Biochemist: The target is an alpha-L-rhamnosidase C-terminal domain-containing protein from an unclassified Streptomyces.

Target sequence: MWEEWGNTSRSHDHAFLGTVDDWLDQRVAGIEPAAPGYTKIKVQPYPVGDLTNASAHVESPLGRVSSAWTRTPGRFTLDVRVPLGATAEILVPARDRHAVQAPPGATFDSVRDGYAVYRVGSGDYVFRSAA

Starting minibinder: MSAKEAMAAIDNGEMTEEDYEGIVEEEIKKMSMEERKKLVRILLRKGRILKKANGGRFKPTLREFLEVMLKVFKRMPADPEMKELLRQLEELLQ

A model of the two together, with the target as the first chain:
């Protein structure tokens, strides 16, 4: 059974280990700042190997940024929270645009490197793809 | 500056390798040998996943961070198990 990726509760054994672990989890869930203070955000999930899910959040100056993805054969789902005052570029694993069911408020931008790219403002978004 | 703030500064391009190396070293010095081994195991496990995710390469910021961690750990006492873990981390970075 594959271990769930993400830290849903934090140990207080030592702050640095948890800080590094969270920082790495953010990258697997795909959260990156695209501008200082997370005023612009990039979300690019890396569903690699046997990993079936990952999640992470960042408490930014504007509020919580979160990304959670799951996959099963033939289906990928991505849940994203973008705080008020921020914009985000969301990269959904997909071969082309037609494989993605994008939520209201998401503007399609392009397809590149195995992702369908969308732009969003603040809000909660769910993307689904037939990856 | 806290470790959390340093990691965020690294992400924003606001901190050089030399700036955060000292912060990382001071944090690791506070950890027990068992805590240090646990950290290296996390670096290996999640580093392997992230390298595979990026076509067998690390993105520059992650590569730099892992190199700093290895550099710092190599300056510290290590028992045989830690030496083996660090050898694996060095191998991962090649």
């Amino acid at each position: 059974m594959w271990e769930e990726w993400g830290n849903t509760s934090r140990s207080h054994d030592h702050a640095f280990l948890g800080t590094v672990d969270d920082w790495l989890d953010q990258r697997v869930a795909g959260i990156e700042p695209a501008a200082p203070g997370y005023t612009k955000i990039k979300v690019q999930p890396y569903p690699v190997g046997d990993l079936t899910n990952a999640s992470a959040h960042v408490e930014s100056p504007l509020g919580r940024v979160s990304s959670a993805w799951t996959r099963t054969p033939g289906r990928f789902t991505l849940d994203v929270r973008v705080p008020l005052g921020a914009t985000a570029e969301i990269l959904v694993p997909a071969r082309d645009r037609h494989a993605v069911q994008a939520p209201p408020g998401a503007t399609f931008d392009s397809v590149r490197d195995g992702y369908a790219v969308y732009r969003v403002g603040s809000g909660d978004y769910v993307f689904r793809s037939a990856a | 500056m806290s470790a959390k703030e340093a990691m965020a500064a690294i992400d924003n391009g606001e901190m050089t390798e030399e700036d955060y190396e000292g912060i990382v070293e001071e944090e690791i010095k506070k950890m027990s040998m068992e805590e240090r081994k646990k950290l290296v195991r996390i670096l290996l496990r999640k580093g392997r996943i992230l390298k595979k995710a990026n076509g067998g390469r690390f993105k520059p910021t992650l590569r730099e961070f892992l190199e700093v961690m290895l550099k710092v750990f190599k300056r510290m006492p290590a028992d045989p198990e830690m030496k083996e873990l660090l050898r694996q981390l060095e191998e991962l970075l090649q």

Structural biologist: Every structure and binding outcome here is predicted by computation rather than measured.

Biochemist: The first trial puts V24→Y + E35→V into the binder. V24 rests against target F16, and E35 against target H14. What happens?

Structural biologist: Predicted binding is about the same, so the starting design remains the parent sequence, the best so far, on which the next trial builds. Tyrosine keeps the F16 contact, while valine meets target D13 instead of H14.

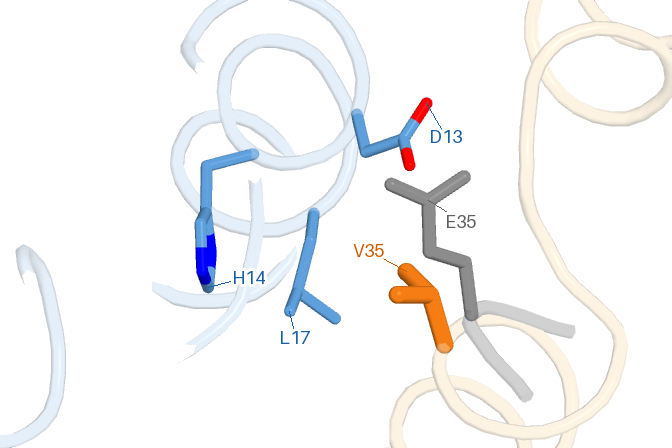
E35→V beside target D13, H14 and L17, with the old side chain gray, the new one orange and target residues blue. Dashes in these pictures mark polar contacts in a single prediction; the text goes by what most predictions agree on, which may be fewer bonds.

Biochemist: What about E35→V + A53→G? E35 again starts against target H14, and A53, in helix 3, touches target Y46 and V48.

Structural biologist: This pair is predicted to strengthen binding, and both enter the parent sequence. Valine only grazes target D13 and L17, and glycine only grazes Y46 and V48, but binder I49 now reaches target V28. Removing the methyl group may let helix 3 settle differently, though the glycine is not tested alone.

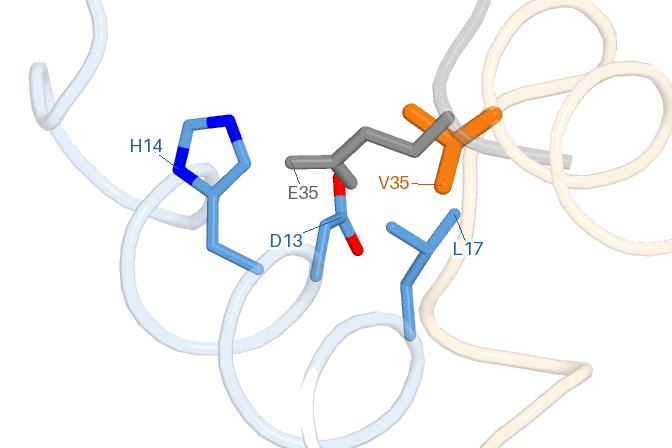
E35→V with target D13, H14 and L17.

Biochemist: And K52→E + V72→I? K52 lies against target V48, while V72, in helix 4, has no lasting target contact.

Structural biologist: Binding is expected to be essentially unchanged, and neither is kept. Glutamate still touches V48 and isoleucine stays out of the interface, so the charge at 52 seems to matter little.

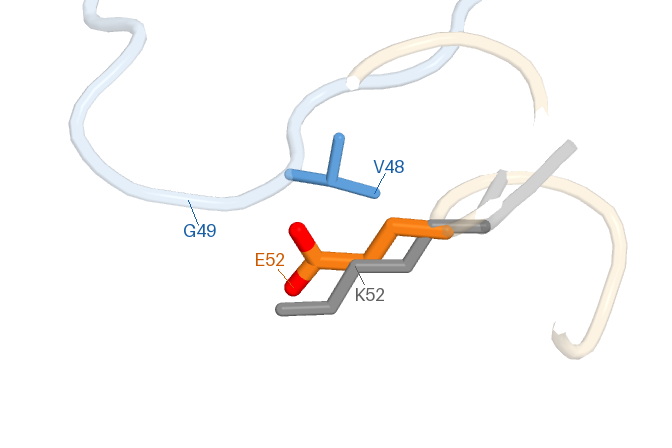
K52→E near target V48 and G49.

Biochemist: Next is E17→W + T61→D. Binder E17, in helix 2, makes no regular contact with the target, and T61, in helix 4, leans on target W23.

Structural biologist: The variant is expected to be a stronger binder and becomes the parent sequence. Aspartate forms a salt bridge with target R27, despite the like charge of target E32 nearby. The tryptophan finds no consistent partner, so the bridge is the likelier explanation, although the two arrive together.

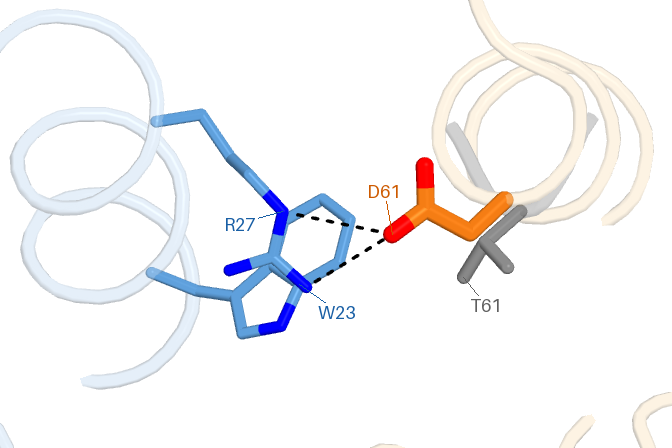
T61→D with target W23 and R27.

Biochemist: How does N12→K + L62→F fare? N12, in helix 1, touches target G37, and L62, in helix 4, touches target W23.

Structural biologist: It is much less likely to bind, by the model. Lysine only brushes target P36, G37 and P61, while phenylalanine spans target W23 and L24. Binder D11 loses its hydrogen bond to W23, so the larger ring may disturb the fit around that tryptophan.

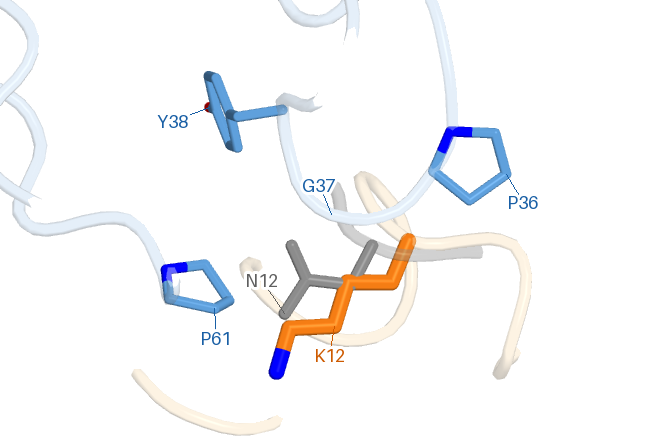
N12→K beside target P36, G37, Y38 and P61.

Biochemist: Then R45→H + F65→Y? R45, in helix 3, has no stable target partner, and F65, in helix 4, covers target V20 and W23.

Structural biologist: These are predicted to weaken binding greatly. Histidine also lacks a partner, tyrosine keeps the same neighbours, and binder K59 stops packing against target E32. A hydroxyl may be costly to bury in that hydrophobic patch, but the contacts hardly explain so large a drop.

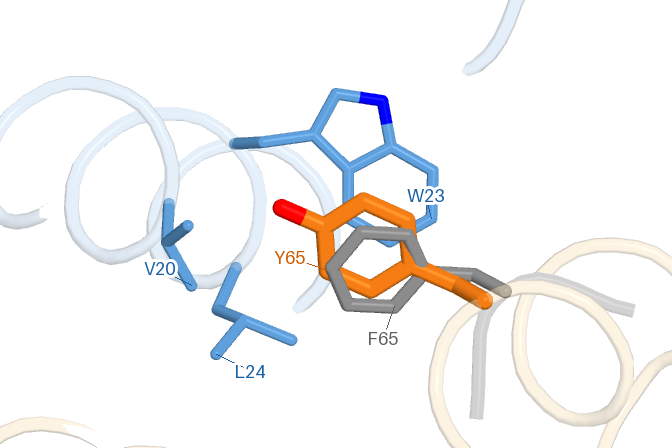
F65→Y against target V20, W23 and L24.

Biochemist: Consider I49→R + K59→P. I49 sits against target V28 and L51. K59, in a loop, forms a salt bridge with target E32 and hydrogen bonds with target Q44 and Y46.

Structural biologist: That is expected to be a far weaker binder. The model cannot place it reliably, so there are no new contacts to describe. Proline cannot reproduce lysine's polar bonds, and arginine brings charge to a hydrophobic site; either could be responsible.

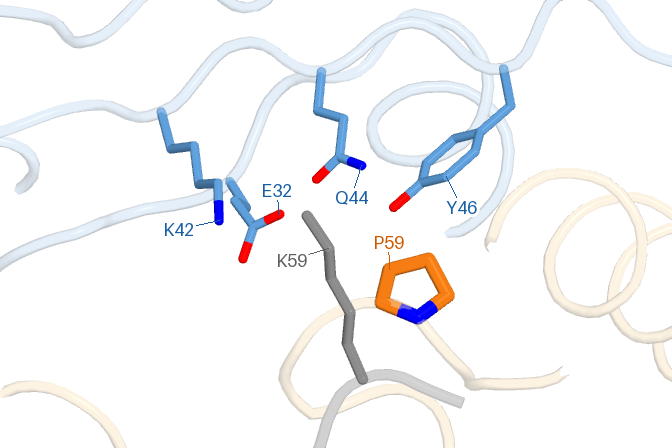
K59→P, with the variant laid onto the earlier design's pose, near target E32, K42, Q44 and Y46.

Biochemist: What of M31→N + L50→R? M31, in a loop, touches target F16, and L50, in helix 3, nestles among target R27, V28 and Y46.

Structural biologist: Predicted binding weakens sharply, again without a trustworthy placement. Both substitutions replace hydrophobic contacts with polar groups, and the arginine might also be repelled by R27.

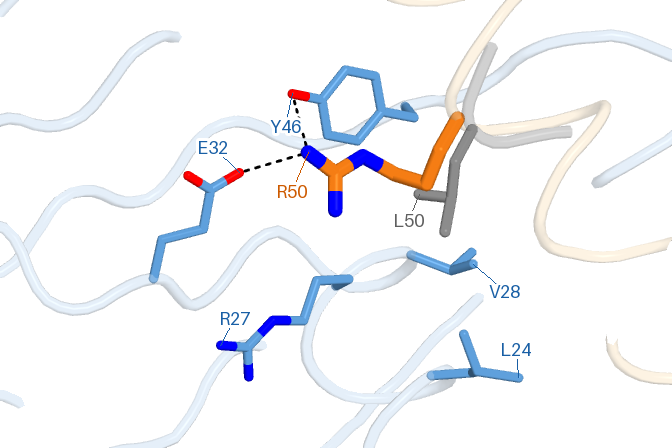
L50→R among target L24, R27, V28, E32 and Y46.

Biochemist: And K52→A + G53→M? In the parent sequence both merely skim target V48, with G53 also just reaching target Y46 and Y115.

Structural biologist: By the model, binding becomes far less likely. Alanine still skims V48, while methionine presses against target V28, Y46 and V48. Binder L50 loses Y46, and K59 loses its hydrogen bond to target Q44, suggesting that bulk at 53 displaces its neighbours.

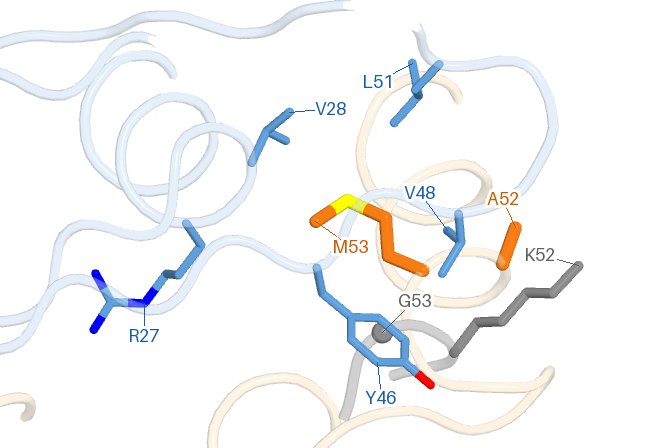
G53→M + K52→A with target R27, V28, Y46, V48 and L51.

Biochemist: Now I49→W + D61→E. I49 contacts target V28 and L51, and D61 pairs with target R27.

Structural biologist: The pair is predicted to weaken binding. Tryptophan keeps L51 but trades V28 for target V48. Glutamate loses the salt bridge while staying near target E32, so the acid's length may matter as well as its charge.

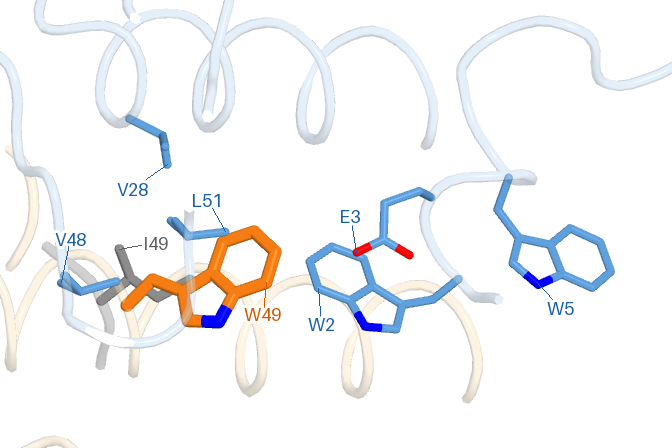
I49→W with target W2, E3, W5, V28, V48 and L51.

Biochemist: What does E27→I + L62→M do? Binder E27, in helix 2, lies on target F16, and L62 on target W23.

Structural biologist: It is expected to give a weaker binder. Isoleucine keeps F16, and methionine extends from W23 to target L24 and R27. Contacts are added elsewhere too, so they offer no clear reason for the decline.

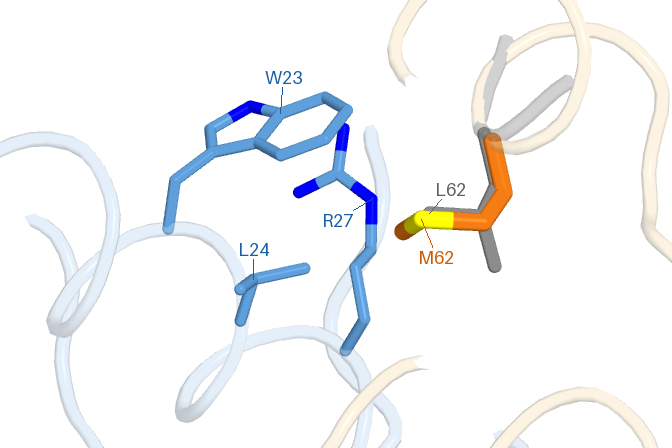
L62→M beside target W23, L24 and R27.

Biochemist: Take G53→D + D61→P. G53 sits at the edge of target Y46, V48 and Y115, and D61 has its bridge to target R27.

Structural biologist: This variant is far less likely to bind, by the model, and its position on the target is uncertain. Aspartate would bring charge to a largely nonpolar surface, while proline removes the acid that pairs with R27. Both may contribute.

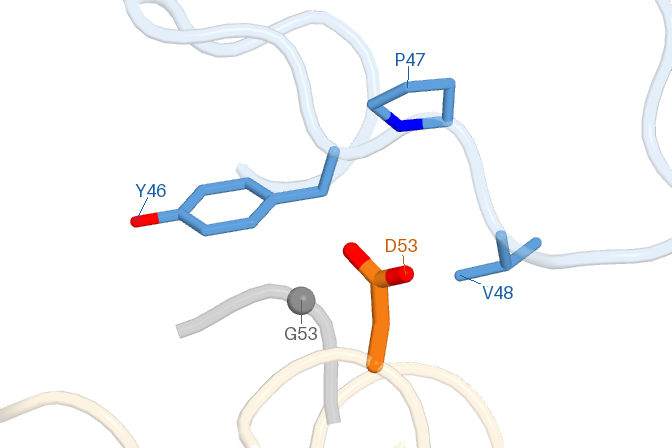
G53→D near target Y46, P47 and V48.

Biochemist: How about D11→I + G53→V? G53 has the same faint contacts. D11, in helix 1, hydrogen bonds to target W23 and Y38, forms a salt bridge with target R27 and touches target P33.

Structural biologist: A much weaker binder is expected. Isoleucine simply rests on W23, with those polar bonds gone. Valine contacts target Y46 and V48, and binder L50 loses Y46, as it does with methionine at 53. Lost bonds and crowding are both plausible causes.

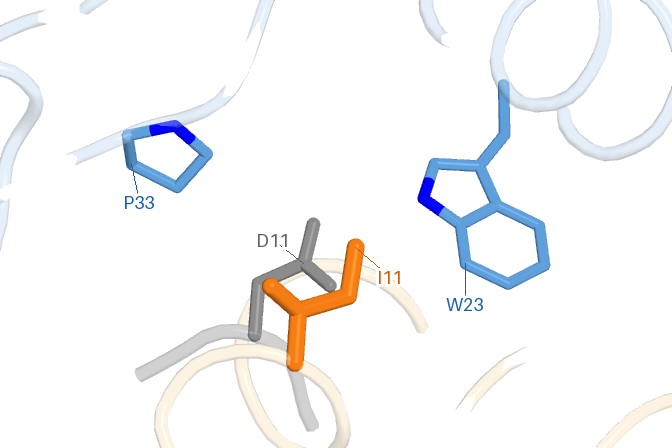
D11→I, with the old binder laid onto the new pose, beside target W23 and P33.

Biochemist: And A3→F + M7→F, both in helix 1? A3 touches target F16, and M7 touches target T19 and W23.

Structural biologist: Together they are predicted to weaken binding severely. F3 meets target A15, F16 and T19, F7 meets target T19, V20 and W23, and binder L62 loses W23. Two new rings may be more than this face of the helix can accommodate.

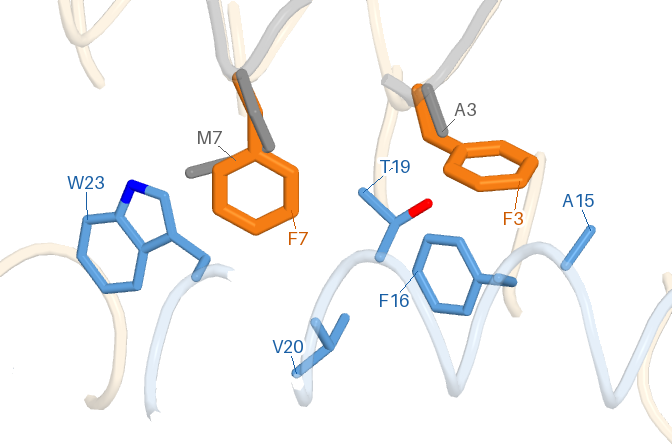
M7→F + A3→F against target A15, F16, T19, V20 and W23.

Biochemist: What follows from A3→Q + K30→Q? A3 starts on target F16, while K30, in helix 2, has no persistent target contact.

Structural biologist: Binding is predicted to weaken. Q3 lies along target T19, V20 and W23, with a backbone hydrogen bond to T19. Binder M7 loses T19, and D11 loses its bonds to target W23 and R27. A larger residue at 3 may shift helix 1.

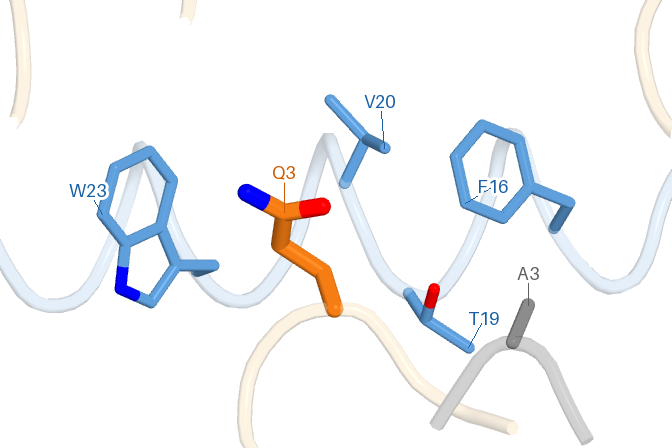
A3→Q, with the old binder laid onto the new pose, near target F16, T19, V20 and W23.

Biochemist: Then N12→F + I42→A? N12 touches target G37, and I42, in helix 3, touches target L17 and D21.

Structural biologist: The model makes this one less likely to bind. Phenylalanine spreads over target G37, Y38 and P61, but alanine scarcely reaches target D21 and L24. The added loop contacts may not repay the packing lost on the target helix.

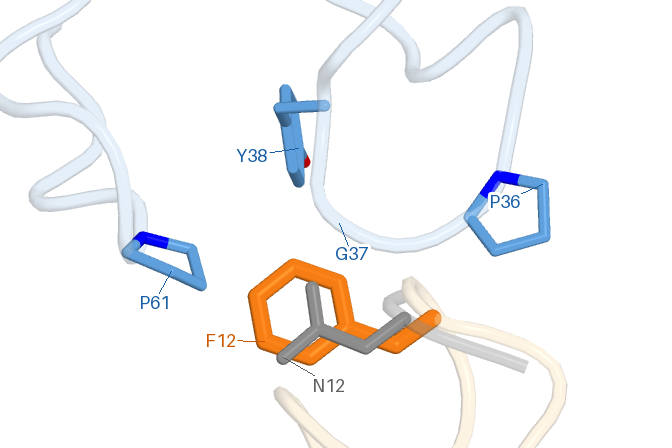
N12→F with target P36, G37, Y38 and P61.

Biochemist: What about M7→F + V24→A? M7 lies against target T19 and W23, and binder V24 against target F16.

Structural biologist: This is predicted to strengthen binding, and both are kept. F7 adds target V20, and A24 retains F16. Binder W17 now reaches W23 as L62 leaves it, and binder Y20 and I28 meet F16. The smaller alanine may let the helices repack around the new ring. Since F7 is tolerated here, suspicion in A3→F + M7→F falls on position 3.

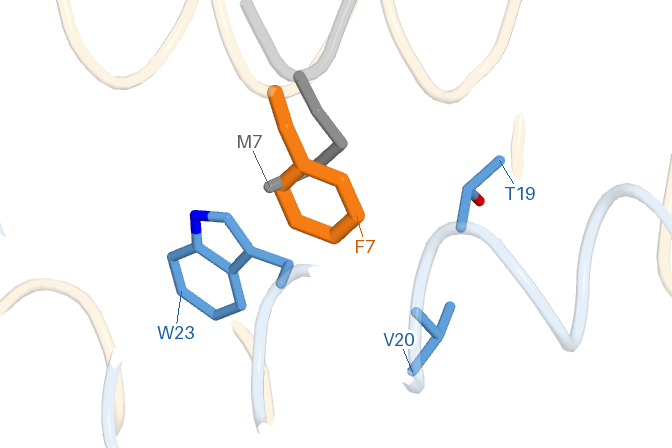
M7→F against target T19, V20 and W23.

Biochemist: Which design is best overall?

Structural biologist: That one, carrying M7→F + E17→W + V24→A + E35→V + A53→G + T61→D. It is expected to be a far stronger binder than the start, and its interface is modelled with confidence.

Final sequence: MSAKEAFAAIDNGEMTWEDYEGIAEEEIKKMSMEVRKKLVRILLRKGRILKKGNGGRFKPDLREFLEVMLKVFKRMPADPEMKELLRQLEELLQ

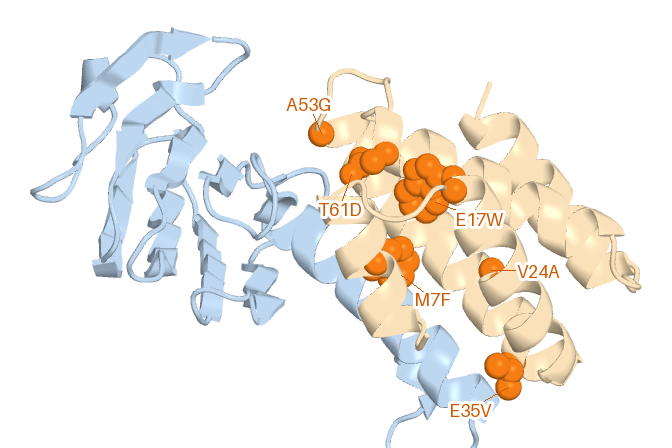
The whole final complex, with the target pale blue, the binder pale orange and side chains that differ from the start as orange spheres.

Biochemist: So what does this target want from a binder?

Structural biologist: The predictions favor hydrophobic cover for target F16, L17, V20 and W23. Binder A3, Y20, A24, I28 and M31 surround F16, binder L39 and I42 cover L17, and the rings of binder F7, W17 and F65 meet W23. Aliphatic I49 and L50 on the binder cover target V28.

Around that core they favor well-placed charges: binder aspartates 11 and 61 for target R27, binder K46 for target D21 and D25, and binder K59 for target E32, Q44 and Y46.

They disfavor bulk at binder positions 3 and 53, arginine at 49 or 50, tyrosine at 65, and giving up those salt bridges. Because substitutions come in pairs, each of these preferences is an inference, and added contacts alone do not ensure stronger predicted binding.